The binder covered a surface of UPF0250 protein DW133_05785, from Sutterellaceae, that included a largely hydrophobic helical face, strands bearing both nonpolar and basic side chains, and several loops.

Target sequence: MTDKQNLIEEQDSLIEFPCDFPIKVMGASVPHFAETIGAAVRELVPDFDPTTITERKSTGNKYTALTVTVRATSRAQLDSIYLMLTSHPLVKIVL

The binder was a nanobody (VHH), with this starting sequence: EVQLVESGGGVVQPGGSLRLSCAASGSISSLSGMYWYRQAAGIERELIATILKQGFVAYVDSVKGRFTISRDNSENTMYLQMNSLRAEDTGLYYCAATLEIGGDIFKYWGQGTLVTVSS

In silico complex, binder last:
């Protein structure tokens, strides 16, 4: 099986800018989690459409996972989005 | 459950190098991400470097170009290569890891390793 190898190679080969980069953002299930994260992303990416965020709750509704897909134009831009999300008070994990 | 143990800290002169290690008690290939944080005296712990399961890496501006995060799945160890060290790099360095199972999130912390940059 080469699934692990293929995943890594696909991610590396697909980091060509501009790109649509999907970021999974997970935090405690609180009201307006998606809306709050969407607003924070828009501060860094003004043309980001927060209606494109998808969400899924964990078993027992303890956590909510968002998929936030950003149109990244450079590695520096993507890095700053990622670090903002990782540092956000409502966010437990960014994947 | 994942246990993390940092090592490699010490005293180094400005401009010097150190390599930190974060050994995990289980396979790191299943972890969703691993992270380095640092904490200077009187300051909140700050995220400085991230490596995700899919290979994405990111750094804060203050370490970009000087620090390199990496992982070796066969040794179940994450590393932080720190070059061109400065006095402001002094602090406790913590590794952290996250695991996602069925929508549940688990985050693990090491105990930290001290890095002192002084002449």

Residues are numbered sequentially along each chain, without an antibody numbering scheme. All structures and binding effects were computed rather than measured.

At the start, the binder's CDR2 and framework residues Leu47 and Val60 lay against the target helix carrying Leu78, Tyr82 and Leu83. CDR3 rested on target Met26, Tyr63, Lys92 and Ile93.

## Variant 1: Ala58Phe

Ala58Phe, in CDR2, was predicted to help binding. Alanine had touched only target Leu83, whereas the phenyl ring also reached Asp79 and Tyr82. The binder shifted, giving up some other helix contacts, while its Glu100 formed a salt bridge with target Lys24 and its Gly102 and Gly103 backbones hydrogen-bonded to target Arg56. The benefit may have come from the new pose as well as the ring. This variant became the running best.

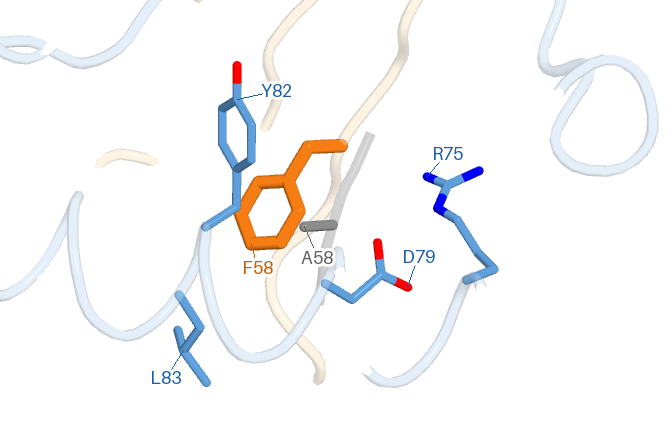
Ala58Phe, with the old side chain in gray, the new one in orange, and target Arg75, Asp79, Tyr82 and Leu83 in blue. Here and below, any dashes link polar atoms that lie close in one sampled model; the text counts only contacts that most of the models share.

## Variant 2: Phe58Ser/Asp104Thr

The Phe58Ser/Asp104Thr variant was expected to bind far more weakly than the running best. It could not be placed reliably on the target. Serine removed the ring from the helical face, and threonine removed a CDR3 carboxylate that had paired with target Arg56, at a position also hydrogen-bonded to target Thr59. Either loss could have been responsible.

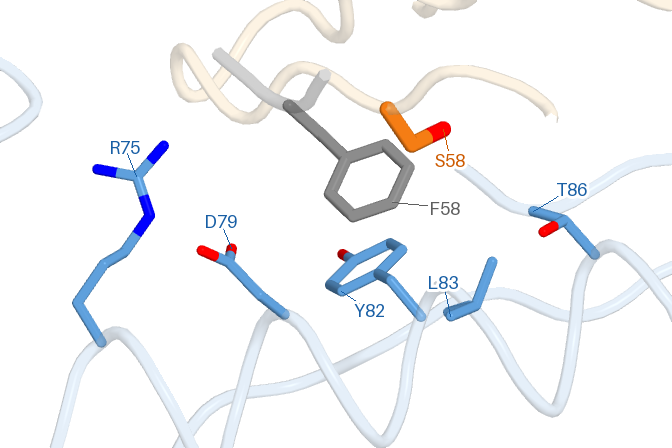
Phe58Ser beside target Arg75, Asp79, Tyr82, Leu83 and Thr86.

## Variant 3: Ile51Thr/Phe56His

Introduced into CDR2 of the running best, Ile51Thr/Phe56His produced no net change in predicted binding. Binder position 51 traded packing against target Ile8 for a hydrogen bond to Glu10. The new histidine stayed among target Ile15, Phe21, Leu78 and Tyr82, losing touch with Arg75 but hydrogen-bonding to Asp79. Polar gains may have balanced the loss of hydrophobic surface, and the pair was not kept.

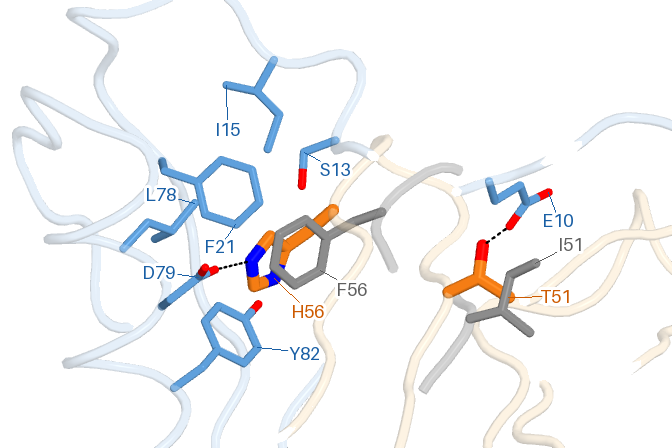
Ile51Thr/Phe56His among target Glu10, Ile15, Phe21, Leu78, Asp79 and Tyr82.

## Variant 4: Leu52Trp/Asp104Met

Leu52Trp/Asp104Met seemed to hurt predicted binding severely, and no dependable complex emerged. In CDR2, Leu52 had rested against target Leu95, where tryptophan may have been too bulky. In CDR3, methionine could not reproduce the aspartate's salt bridge to target Arg56. The two effects could not be separated.

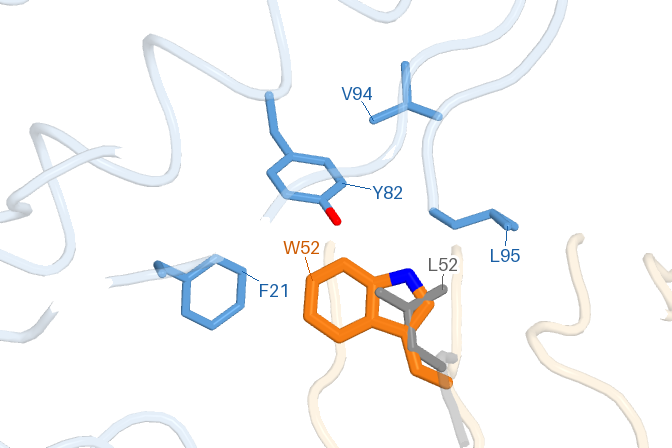
Leu52Trp laid onto the earlier design's pose, near target Phe21, Tyr82, Val94 and Leu95.

## Variant 5: Leu52Met

The Leu52Met variant was predicted to bind more weakly than the running best. Methionine still touched target Leu95, and binder Thr50 gained a hydrogen bond to target Tyr82, so the contacts did not explain the loss. Branched leucine may simply have fitted this spot better than a more flexible chain.

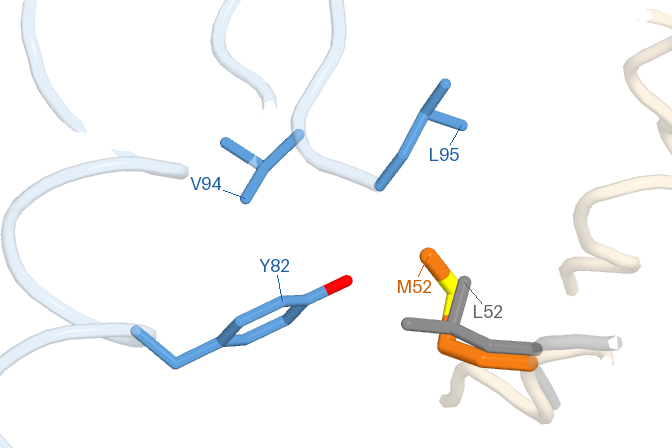
Leu52Met beside target Tyr82, Val94 and Leu95.

## Variant 6: Tyr59Lys/Gly102Trp

Added to the running best, Tyr59Lys/Gly102Trp left modelled binding about the same. The CDR2 tyrosine had only grazed target Glu10, and lysine formed a salt bridge with it. In CDR3, tryptophan kept the glycine's backbone hydrogen bond to target Arg56 and added no contact. Surface salt bridges often barely repay the cost of displacing water, which may have applied here. Neither change was kept.

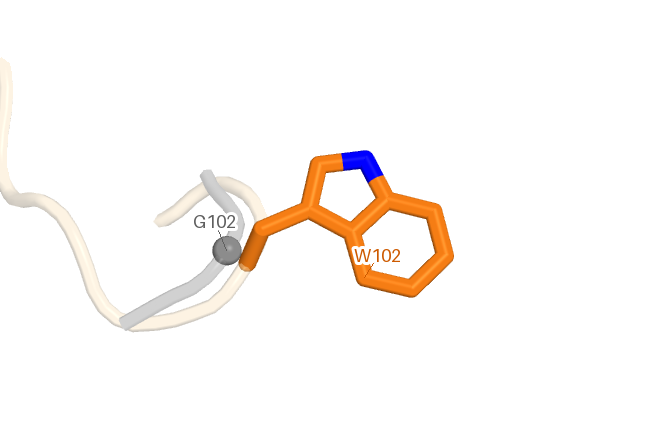
Gly102Trp, with no target residue close enough to be drawn.

## Variant 7: Glu100His/Gly103Thr

Glu100His/Gly103Thr, both in CDR3, was computed to harm binding greatly. The binder found no convincing position on the target. Histidine removed the negative charge that had paired with target Lys24. Threonine put a branched side chain where the glycine backbone had bonded to target Arg56, possibly distorting the loop. Neither change was tested alone.

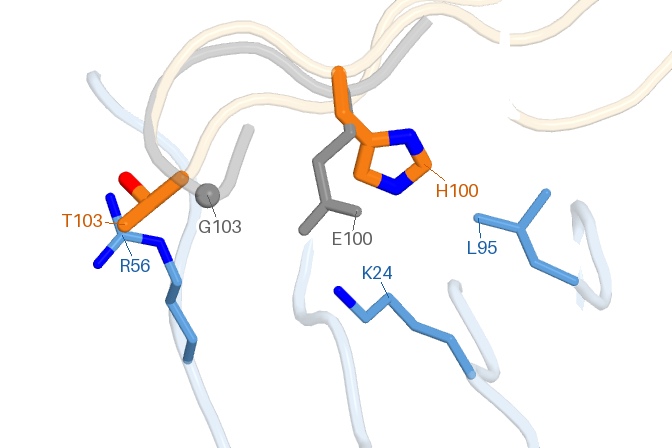
Glu100His/Gly103Thr laid onto the earlier design's pose, with target Lys24, Arg56 and Leu95.

## Variant 8: Ser32Phe/Tyr59Glu

The Ser32Phe/Tyr59Glu variant was expected to show weaker binding than the running best. In CDR1, phenylalanine touched target Leu95 as serine had. The CDR2 glutamate made no lasting contact, perhaps because target Glu10 repelled it. The binder shifted, and CDR3 lost its Thr98 contact with target Ile93 and the links from its Gly102 and Asp104 to target Arg56. The cost may therefore have arisen away from the changed positions.

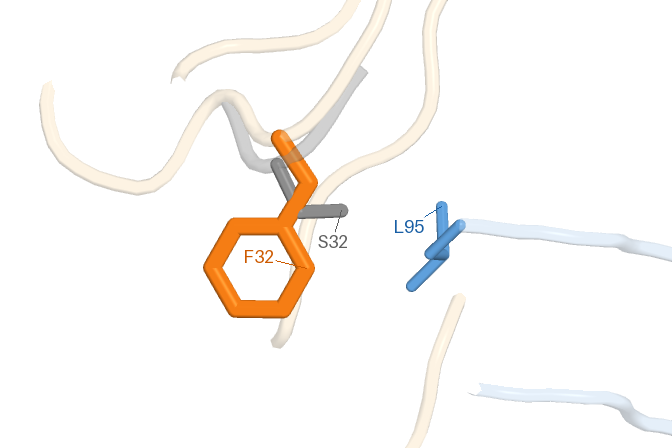
Ser32Phe next to target Leu95.

## Variant 9: Phe56Tyr/Ile105Asp

Introduced into the running best, Phe56Tyr/Ile105Asp produced a gain in predicted binding. Tyrosine kept the CDR2 ring against target Ile15, Phe21, Leu78 and Tyr82 and added a hydrogen bond to Asp79. In CDR3, aspartate gave up packing against target Tyr63 and Leu95 but formed a salt bridge with Lys24, retaining the Met26 contact and the backbone bond to Tyr63.

Both changes supplied a partner for a charged target residue, so either could have contributed. The variant became the running best, although binder Gly102 lost its bond to target Arg56.

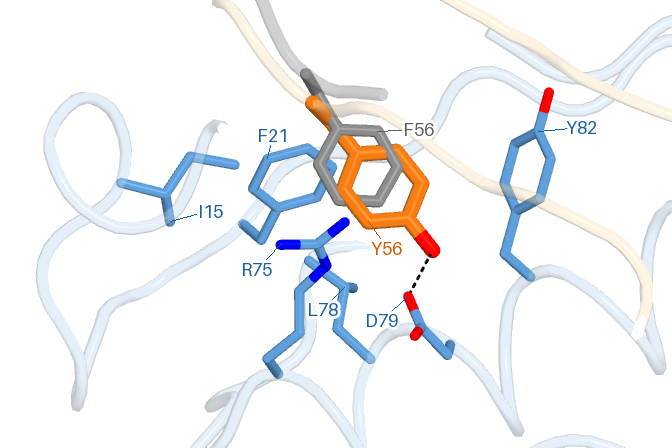
Phe56Tyr among target Ile15, Phe21, Arg75, Leu78, Asp79 and Tyr82.

## Variant 10: Asp104His

Asp104His seemed to hurt binding in the prediction. Aspartate had made a salt bridge with target Arg56 and hydrogen bonds to both the side chain and backbone of Thr59. Histidine retained only a contact with target Ser58, and neighbouring binder Asp105 lost its backbone bond to target Tyr63. This suggested that the site needed a compact carboxylate, consistent with the earlier pairs containing threonine or methionine here.

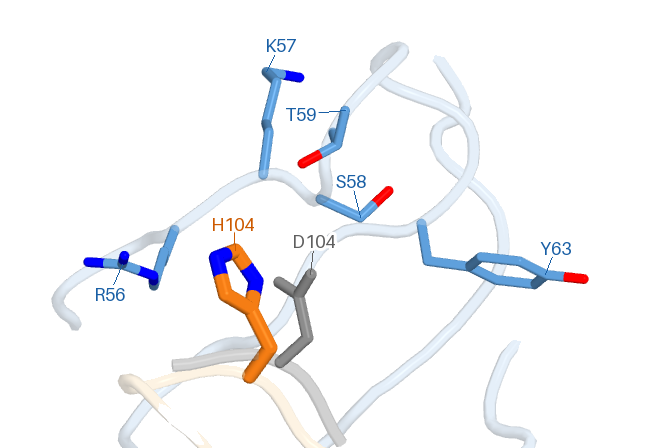
Asp104His beside target Arg56, Lys57, Ser58, Thr59 and Tyr63.

## Variant 11: Phe58Lys/Gly103Tyr

The Phe58Lys/Gly103Tyr variant was predicted to bind far more weakly than the running best, and it yielded no trustworthy complex. A charged chain replaced the ring that had covered target Asp79, Tyr82 and Leu83, while a large ring replaced the glycine bonded to target Arg56. This pair alone could not show which mattered more.

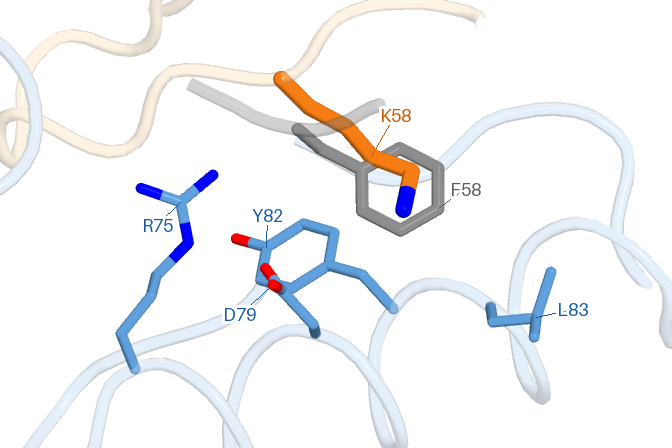
Phe58Lys beside target Arg75, Asp79, Tyr82 and Leu83.

## Variant 12: Gly103Tyr

Placed alone in the running best, Gly103Tyr produced a large loss in computed binding. The backbone bond to target Arg56 disappeared, and tyrosine merely brushed Ser58 and Thr59. Binder Asp104 also lost its salt bridge to target Arg56, and binder Asp105 its backbone bond to target Tyr63. Glycine probably allowed a loop shape that positioned both aspartates. This change could by itself have accounted for the previous variant's decline.

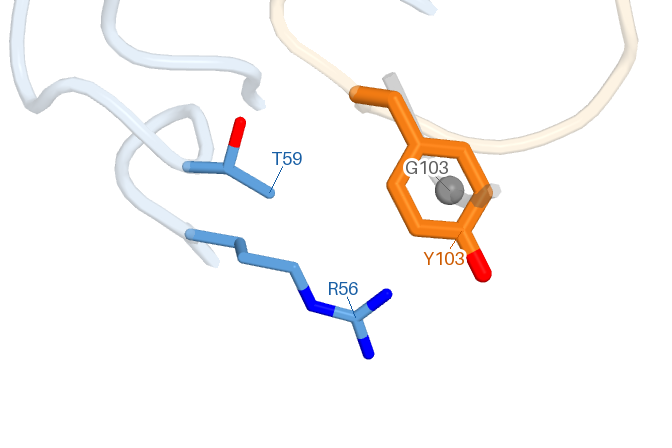
Gly103Tyr near target Arg56 and Thr59.

## Variant 13: Tyr56Ala/Gly103Thr

Tyr56Ala/Gly103Thr was predicted to damage binding badly, leaving the binder's placement uncertain. Alanine removed the ring that had met target Ile15, Phe21, Leu78 and Tyr82, along with the hydroxyl bonded to Asp79. That was plausibly costly, but the sensitive CDR3 glycine facing target Arg56 was replaced too, so the tyrosine's share remained unknown.

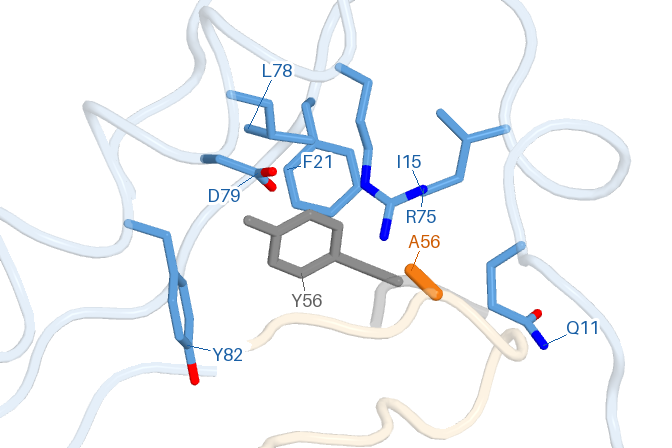
Tyr56Ala laid onto the earlier design's pose, among target Ile15, Phe21, Leu78, Asp79 and Tyr82.

## Variant 14: Ser32Phe

The Ser32Phe variant was expected to show much weaker binding than the running best. Serine had sat against target Leu95, and with phenylalanine there no reliable arrangement was found. The ring may have crowded this part of the interface, which would also fit the shifted pose seen when it accompanied Tyr59Glu.

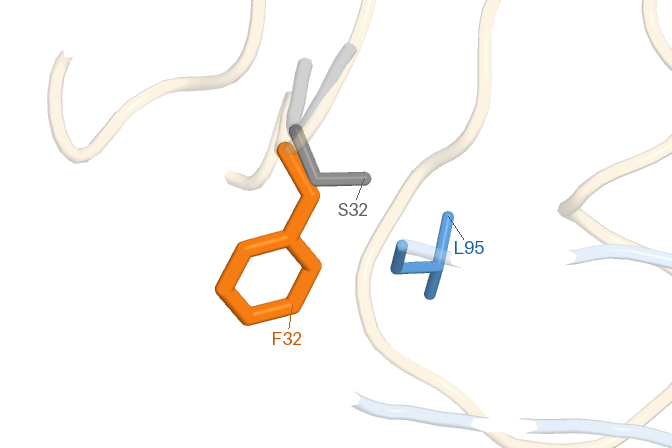
Ser32Phe with target Leu95.

## Variant 15: Thr98Val

Introduced into CDR3 of the running best, Thr98Val improved modelled binding. Valine lay against target Ile93 and Leu95 just as threonine had. Swapping a hydroxyl for a methyl group preserved the shape and probably suited these nonpolar neighbours better. Elsewhere, binder Tyr35 gained a hydrogen bond to the backbone of target Val94, while binder Thr50 lost one to target Tyr82. The change was carried forward.

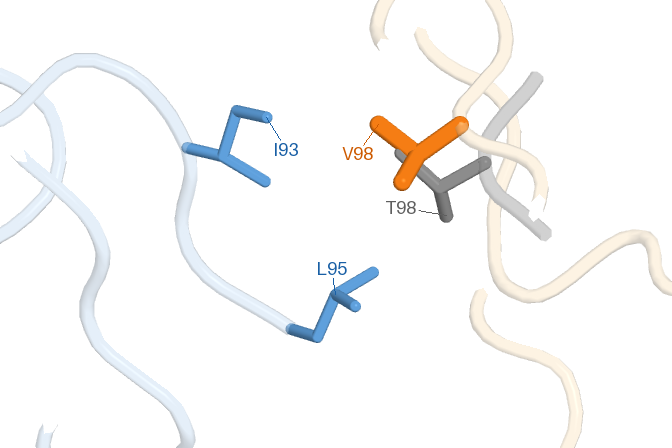
Thr98Val beside target Ile93 and Leu95.

## Variant 16: Phe58Ala/Gly102Asn

Phe58Ala/Gly102Asn seemed to help predicted binding. Back as alanine, binder position 58 kept contact with target Tyr82 but no longer reached Asp79 or Leu83, and binder Leu52 now touched that tyrosine too. Binder position 102 had no stable target contact before or after. These contacts did not readily explain the gain, and neither change could be credited alone. The ring that helped at first was apparently dispensable in this setting, and the pair entered the running best.

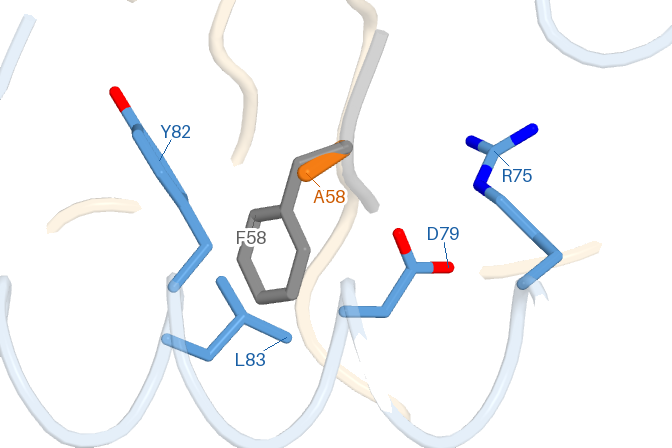
Phe58Ala beside target Arg75, Asp79, Tyr82 and Leu83.

## Variant 17: Lys107Met

The Lys107Met variant was computed to bind far more weakly than the running best. The CDR3 lysine had lain along target Ile93 and hydrogen-bonded to the backbone of Lys92. Methionine preserved the packing but lost the bond, and binder Leu52 also parted from target Tyr82. The lysine's amino group probably helped to anchor the loop to this strand.

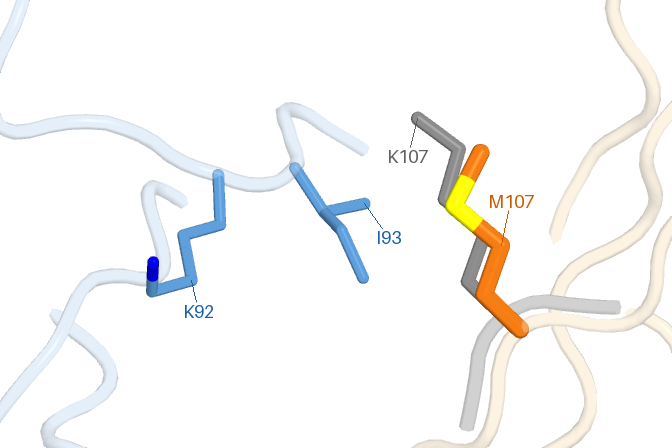
Lys107Met beside target Lys92 and Ile93.

## Variant 18: Asp105Tyr

Added to the running best, Asp105Tyr produced no net change in predicted binding. Tyrosine lost the salt bridge to target Lys24 but lay against Lys24, Met26 and Leu95, and the backbone bond to target Tyr63 survived. Broader packing apparently compensated for the missing charge pair. Aspartate was retained.

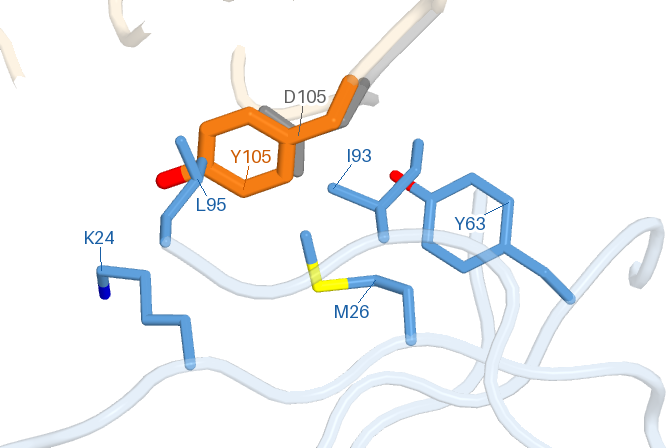
Asp105Tyr among target Lys24, Met26, Tyr63, Ile93 and Leu95.

## The resulting design

The overall best was variant 16, which differed from the start by Phe56Tyr/Thr98Val/Gly102Asn/Ile105Asp. It was predicted to bind far better than the starting design, and its interface was modelled with confidence.

Its sequence: EVQLVESGGGVVQPGGSLRLSCAASGSISSLSGMYWYRQAAGIERELIATILKQGYVAYVDSVKGRFTISRDNSENTMYLQMNSLRAEDTGLYYCAAVLEINGDDFKYWGQGTLVTVSS

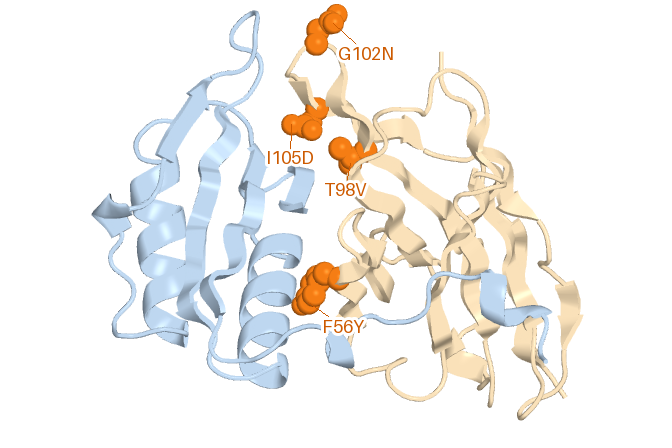
The whole final complex, with the target in pale blue, the binder in pale orange, and side chains that differ from the start as orange spheres.

## What the predictions favored

Against the target's helix, the predictions favored an aromatic residue at binder position 56, with tyrosine both covering target Phe21, Leu78 and Tyr82 and bonding to Asp79. Around target Ile93 and Leu95, they favored modest side chains on the binder: valine at 98, leucine at 52 and serine at 32.

The polar anchors lay in CDR3. The predictions favored glycine at 103 and aspartate at 104 to engage target Arg56 and Thr59, and lysine at 107 to reach the backbone of target Lys92. Binder position 105 accepted aspartate or tyrosine, 102 tolerated larger residues, and the value of a ring at 58 seemed to depend on the rest of the design.

The binder changes to avoid, by these predictions, were a bulky ring at 32, a longer or larger residue at 52, a side chain at 103, and removal of the carboxylate at 104 or the amino group at 107.